# Side chains at the interface of a minibinder and copper resistance protein C

Target, bacterial copper resistance protein C: MLLNRTSFVTLFAAGMLVSALAQAHPKLVSSTPAEGSEGAAPAKIELHFSENLVTQFSGAKLVMTAMPGMEHSPMAVKAAVSGGGDPKTMVITPASPLTAGTYKVDWRAVSSDTHPITGSVTFKVK

Starting binder: GNEPFYVIESFAKLFGFDEDDLVSFLLELYRKGNKEHFSLYSYLAENGIELLKSEEEAVKLFSEKKGDKAERIIRKFKENYEEFRRKKLAAQ

The predicted pose of the binder on its target:
Amino acid sequence: MLLNRTSFVTLFAAGMLVSALAQAHPKLVSSTPAEGSEGAAPAKIELHFSENLVTQFSGAKLVMTAMPGMEHSPMAVKAAVSGGGDPKTMVITPASPLTAGTYKVDWRAVSSDTHPITGSVTFKVK
Amino acid sequence: GNEPFYVIESFAKLFGFDEDDLVSFLLELYRKGNKEHFSLYSYLAENGIELLKSEEEAVKLFSEKKGDKAERIIRKFKENYEEFRRKKLAAQ
């Protein structure tokens, strides 16, 4: 009696794990700077994803959307995009130190198992 | 530059493709090992797709690598993209 219930629970738990993996999409787990943060100009922007990226199709762009006290149309900010040594990490390195303002990183994450996912991270530099 | 975000954006604009569908199509081609289509993608990506204003300019640029086959390869790429989209929509 007890062995049957234990075996049933184990199979149910294993089934749940398989189902969760089958539905996984690349997600942004964390970033530096964090979404909505305000702080000093970063030398690098790091995006950490839940799955390994296909580097050939994954990427990001950096734009400035506001200067202090004045929003404006998105202005492209020159930056290099590279891997972080970790296949789940994307690194954006501005070509010049960021000035005070509001910045947005638009990103695309592609894994081998799912369709592409896009999103953004916004942060302020003071 | 040749960074994938901008390359995909430029490629989609040039051919009138949806960016997300284009990435899904490229990923399928990657899995299947379609070397001819990837030769097109890679060559344009490495050689200034952001500067191209028309498909005719893309044919001229790709002709540097594929000669008189360039136009056929581009035409097939577009046909296969549209077929991929049609199958994807029908499966939803």

All structures and outcomes here were predicted by computation, and none has been checked by experiment.

## The first helix and its leading loop

The binder bearing F5→S was predicted to underperform the template, meaning the best design so far, here the starting sequence. In helix 1, binder F5 had rested on target strand residues G59, A60, K61, D106, W107 and R108. With serine, no reliable binding pose emerged, suggesting that this surface needed a large hydrophobic side chain.

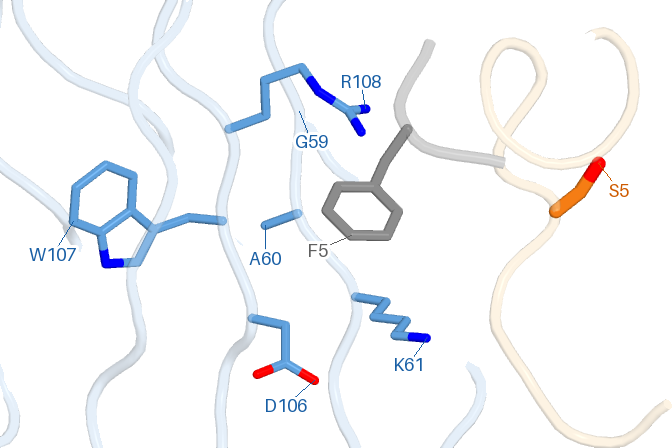
F5→S laid onto the earlier pose, with the old side chain gray, the new one orange, and target G59–K61 and D106–R108 blue. These views use one predicted model apiece and draw its polar contacts as dashes; some don't hold up in repeat predictions, and the text doesn't count them.

The E3→N variant was predicted to gain a great deal of affinity and became the template. This binder loop position kept its contact with target V81 and added a hydrogen bond to the backbone of A60, plausibly because an amide can donate a bond where a carboxylate cannot. Binder P4 also reached target S58, and binder D20 formed a salt bridge with target R108.

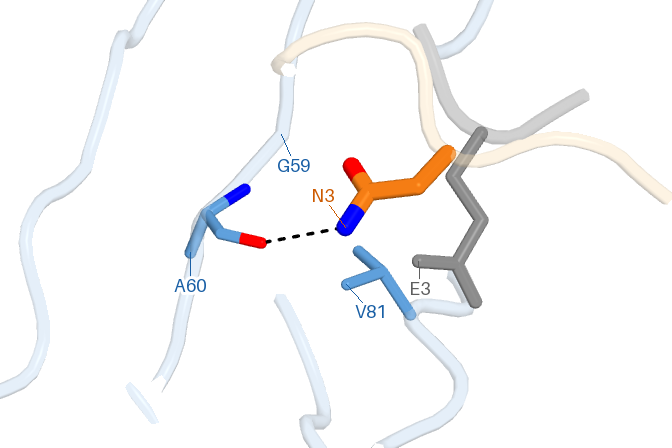
E3→N beside target G59, A60 and V81, with the old binder laid onto the new pose.

Against this template, P4→K was computed to be worse. Proline in helix 1 had fitted against target loop residues Q56, F57 and S58, whereas lysine touched only Q56. The contact with target V81 and binder D20's salt bridge also disappeared. The compact ring probably both filled the site and steadied the start of the helix.

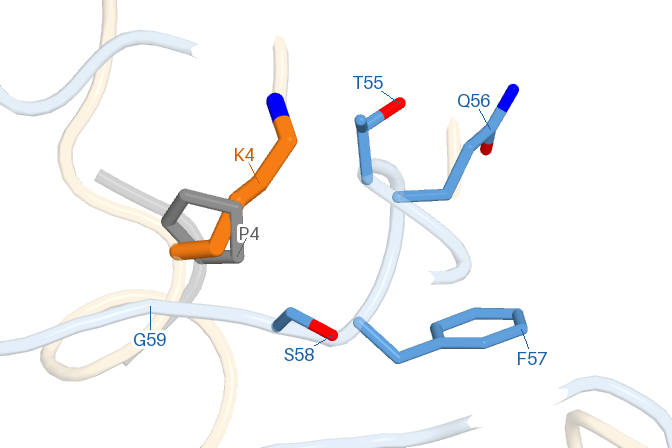
P4→K along target T55–G59.

## The helices around target F57

The binder bearing K32→F + Y41→E + K87→F was predicted to fall far short of the template and could not be placed on the target with confidence. Neither lysine had made a lasting contact, but binder Y41 in helix 3 had leaned on target F57. Putting a charge beside that ring is a plausible cause, although the swaps were not separated.

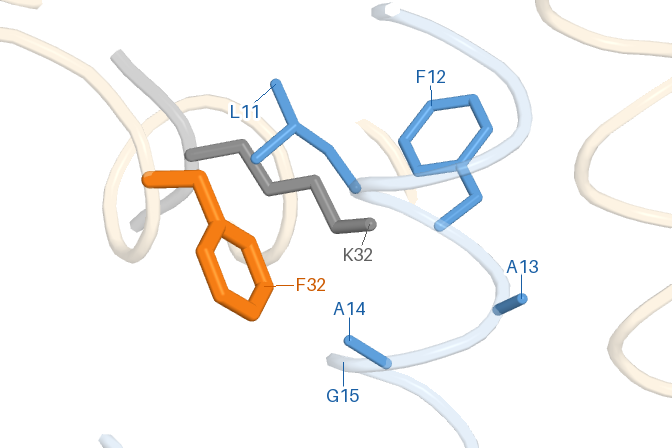
K32→F with target L11–G15.

The L26→M variant was expected to keep about the template's affinity and was not carried forward. Methionine in helix 2 met target F57 as leucine had, consistent with their similar size and hydrophobicity. Binder L27 gained a contact with target V110, while binder F5 lost one with target R108.

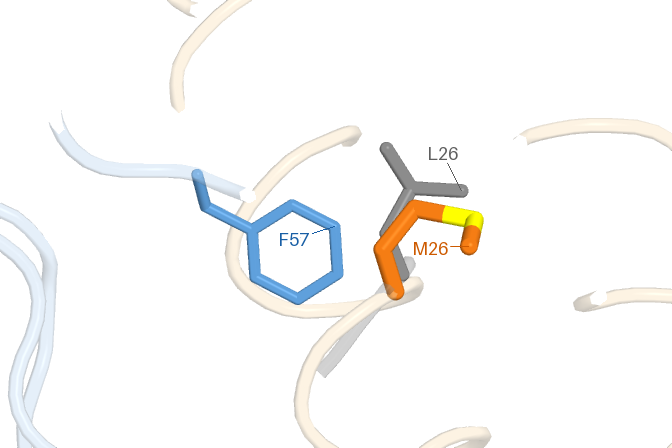
L26→M beside target F57.

Relative to the template, P4→M + I8→Q + K88→E was modelled as far worse. Methionine kept only target Q56 of proline's partners, glutamine hydrogen-bonded to target R108, and binder position 88 lost a faint contact with target H115. Binder Y41 also left target F57. Poorer coverage of that ring may have outweighed the new polar bonds, but no single swap can be blamed.

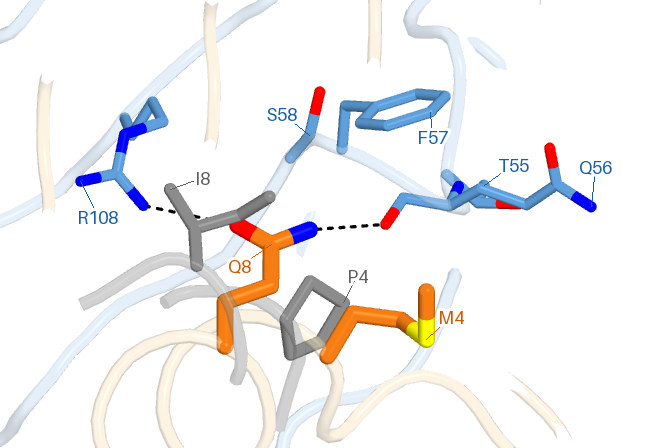
P4→M + I8→Q with target T55–S58 and R108.

The binder bearing L27→F was predicted to trail the template. Leucine in helix 2 had touched target S112, and the larger ring added V54, F57 and T114. These broader contacts did not explain the decline.

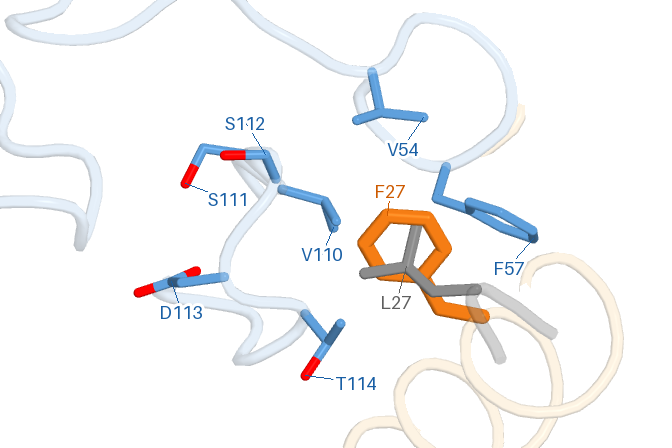
L27→F among target V54, F57 and V110–T114.

## The strand face around target K61

The Y6→E variant was predicted to lose affinity. Tyrosine in helix 1 had lain against target K61, but glutamate only grazed it despite the opposite charge, and binder D20 lost its salt bridge. An aromatic face along the lysine's hydrocarbon stem seemed more useful here than an acid.

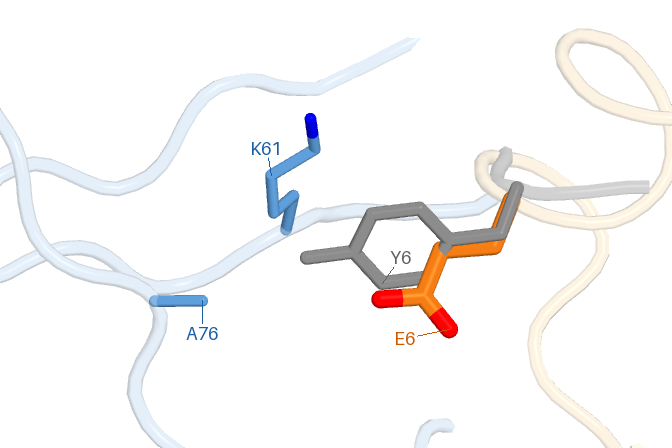
Y6→E with target K61 and A76.

Compared with the template, F5→L + L26→V + E28→V was computed to be worse. The pose shifted, and leucine kept the ring's strand partners except target D106. Binder V26 still touched target F57, while position 28 made no stable contact in either form. Smaller side chains may have filled both patches less well, though their separate effects were unresolved here.

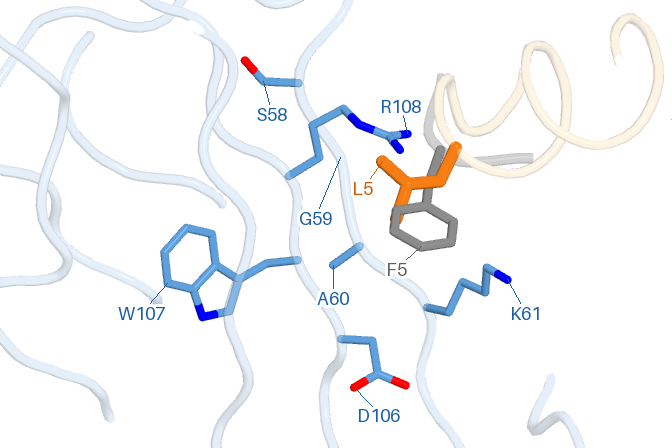
F5→L against target S58–K61 and D106–R108.

## The rim and the end of the second helix

The binder bearing E9→P + E28→R + K32→Q was predicted to do less well than the template. None of these positions held a steady target contact before or after, so contacts offered no explanation. Proline inside helix 1 could have disturbed its backbone hydrogen bonding.

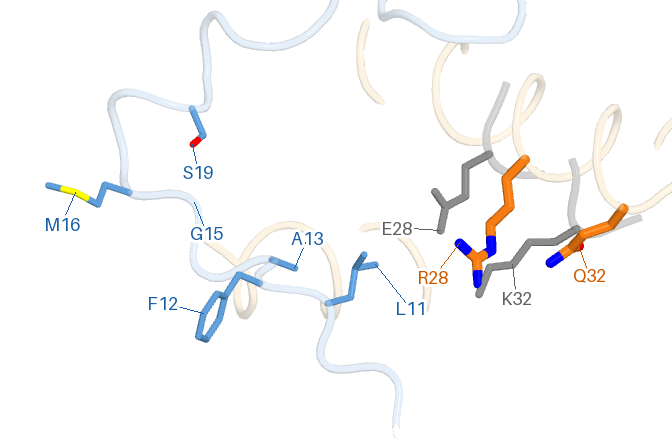
E28→R + K32→Q with target residues including L11, F12, M16 and S19.

The R31→K + K32→S + F38→I variant was predicted to gain affinity, and all three swaps entered the template. Binder position 31 lost its hydrogen bond to the backbone of target S112, position 38 withdrew from target F57, and position 32 remained without a steady partner. Binder L27 gained target V110. The helices may have settled more favorably, but the contacts did not reveal which swap helped.

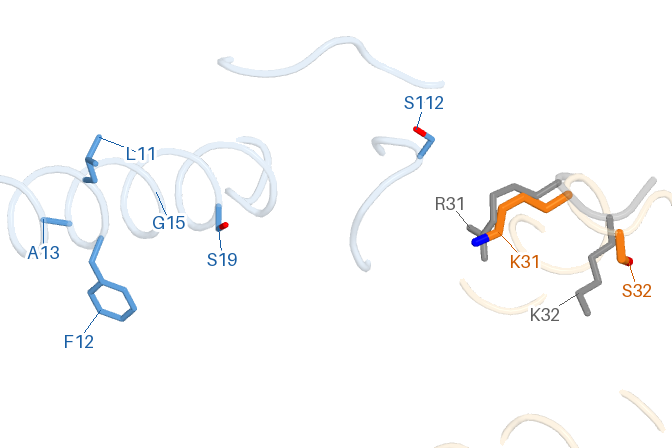
R31→K + K32→S with target residues including L11, F12, S19 and S112.

## In and around the patch between target F57 and R108

Against the updated template, I8→Q was modelled as far worse. Isoleucine in helix 1 had only brushed target F57 and R108. Glutamine pressed against F57 and hydrogen-bonded to its backbone and to R108. Those bonds perhaps failed to repay the cost of stripping water from an amide, or isoleucine may have supported the binder's own fold.

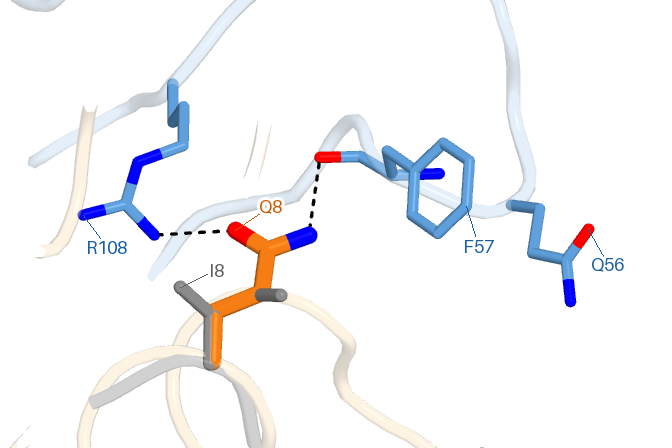
I8→Q near target Q56, F57 and R108, with the old binder laid onto the new pose.

The binder bearing Y43→F was predicted to perform like the template, which was retained. Neither ring engaged the target from this helix 3 position, so the hydroxyl appeared dispensable.

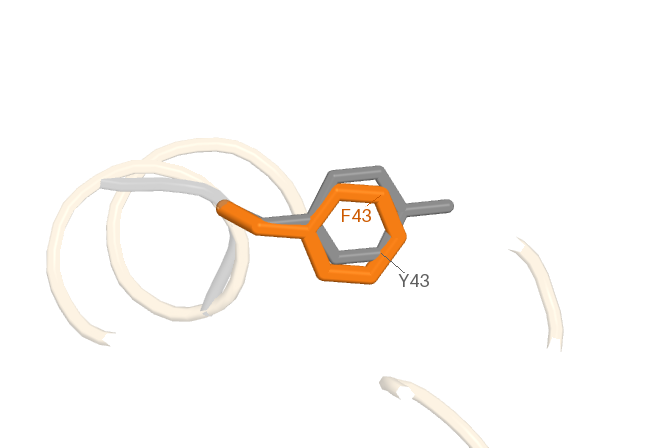
Y43→F, with the old binder laid onto the new pose and no target residue near enough to draw.

The N3→Q + E19→Q + L27→I variant was expected to lose a great deal of affinity. Binder Q3 preserved the contacts with target A60 and V81, but Q19 exchanged a salt bridge to target R108 for a hydrogen bond. Isoleucine kept target F57 and reached T114 while giving up V54 and V110. Both the lost charge pairing and the altered packing could have contributed.

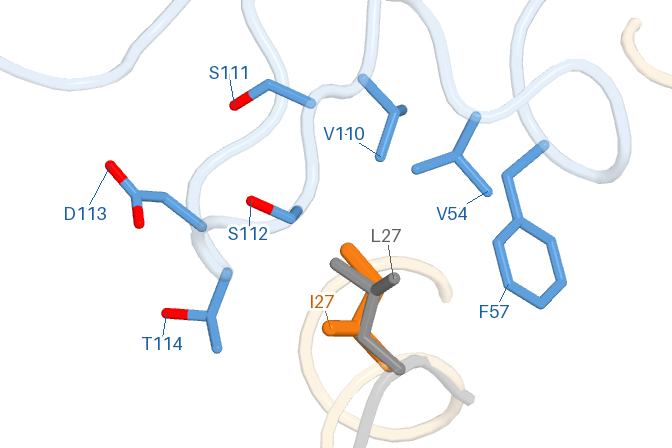
L27→I among target V54, F57 and V110–T114.

Set beside the template, P4→S + D20→M + L27→Q was computed to be worse. Serine lost target Q56 but hydrogen-bonded to the backbones of S58 and G59. Methionine lay against target P116 and T118, where aspartate had only skimmed R108 and P116. Glutamine left target V54 and bonded to the backbone of S111. Extra polar bonds again seemed a poor trade for nonpolar fit, although no swap was isolated.

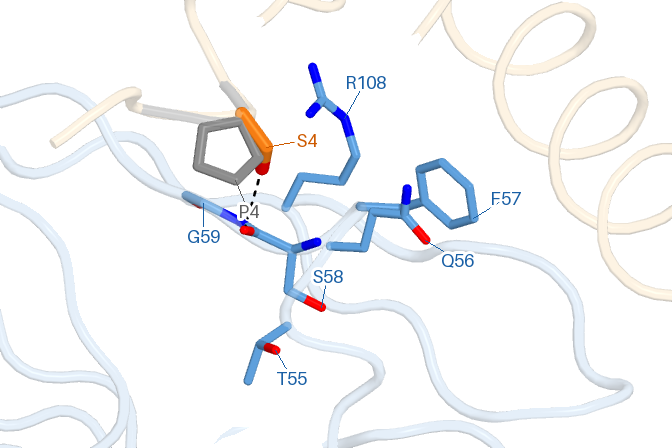
P4→S with target T55–G59 and R108.

## The second helix and the target loops

The binder bearing L26→V was predicted to underperform the template. Valine still touched target F57, and binder I8 gained firmer contact with that ring. Since methionine had been tolerated, the position probably needed a longer side chain, or one better suited to a helix than β-branched valine.

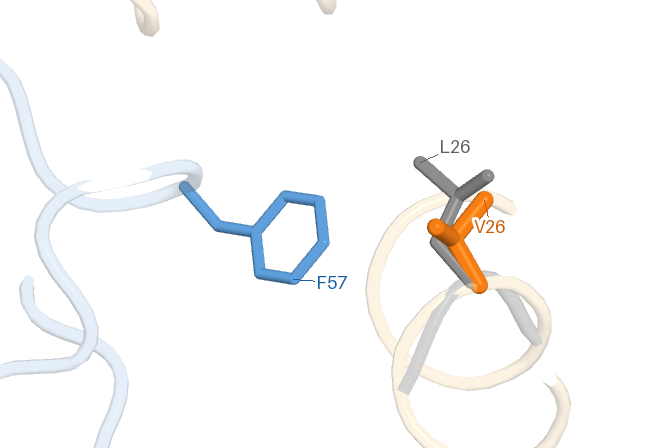
L26→V beside target F57.

The K31→R variant was predicted to gain affinity and became the template. Where lysine had found no steady partner, the restored arginine hydrogen-bonded to the backbones of target S112 and T114, as its broad guanidinium group is well equipped to do. Nearby packing rearranged, with binder Y30 gaining target V54 and binder L27 leaving target F57. The earlier triple swap therefore probably owed its benefit to K32→S, F38→I or both.

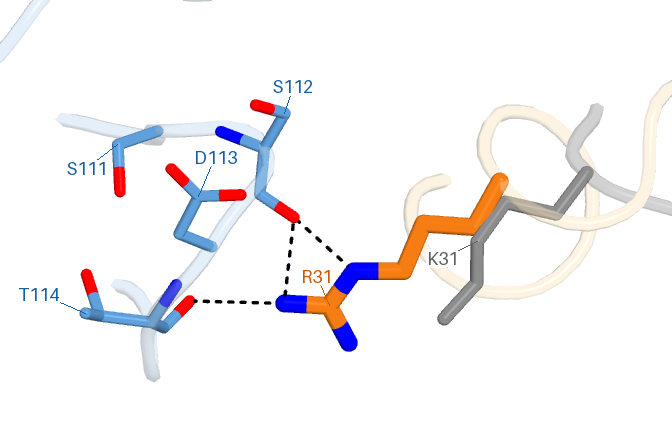
K31→R at target S111–T114.

Against that template, V23→I was modelled as worse. Both side chains contacted target R108 and P116, but binder D20 lost its salt bridge and binder R31 its bond to target T114. The extra methyl group may have nudged helix 2 out of position.

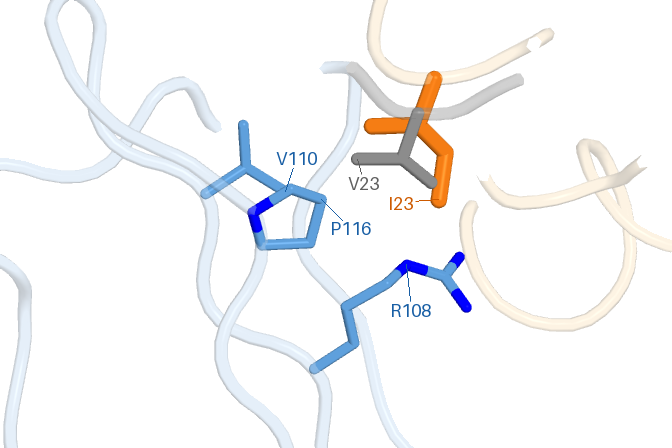
V23→I with target R108, V110 and P116.

## The interface as a whole

The best design carried E3→N + K32→S + F38→I and was predicted to bind far better than the start, with a confidently modelled interface.

Its sequence: GNNPFYVIESFAKLFGFDEDDLVSFLLELYRSGNKEHISLYSYLAENGIELLKSEEEAVKLFSEKKGDKAERIIRKFKENYEEFRRKKLAAQ

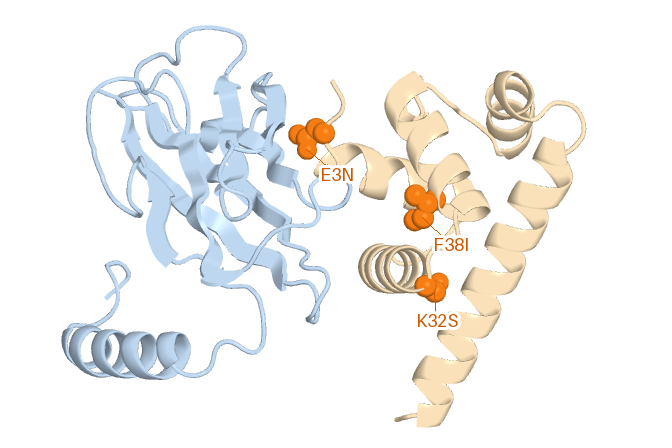
The final complex, with the target pale blue, the binder pale orange and side chains that differ from the start as orange spheres.

Near the binder's N-terminus, the predictions favored N3 for bonding to the backbone of target A60, compact P4 against target Q56–S58, and aromatic F5 and Y6 over the strands. They favored surrounding target F57 with hydrophobic surface, supplied by binder I8, L26, Y30 and Y41, with methionine tolerated at 26 and no ring required at 38. Along helix 2, the preferred arrangement paired acidic E19 and D20 with target R108, placed small V23 against target P116 and L27 against target V110, and let R31 bond to the backbone of the target's S112–T114 loop.

The predictions disfavored serine at binder position 5, lysine at 4, glutamate at 6 and glutamine at 8, as well as added bulk at 23 or 27 and valine at 26. Overall, they favored closely sized nonpolar side chains at the center and polar bonds around it, and extra contacts alone were no guide to predicted affinity.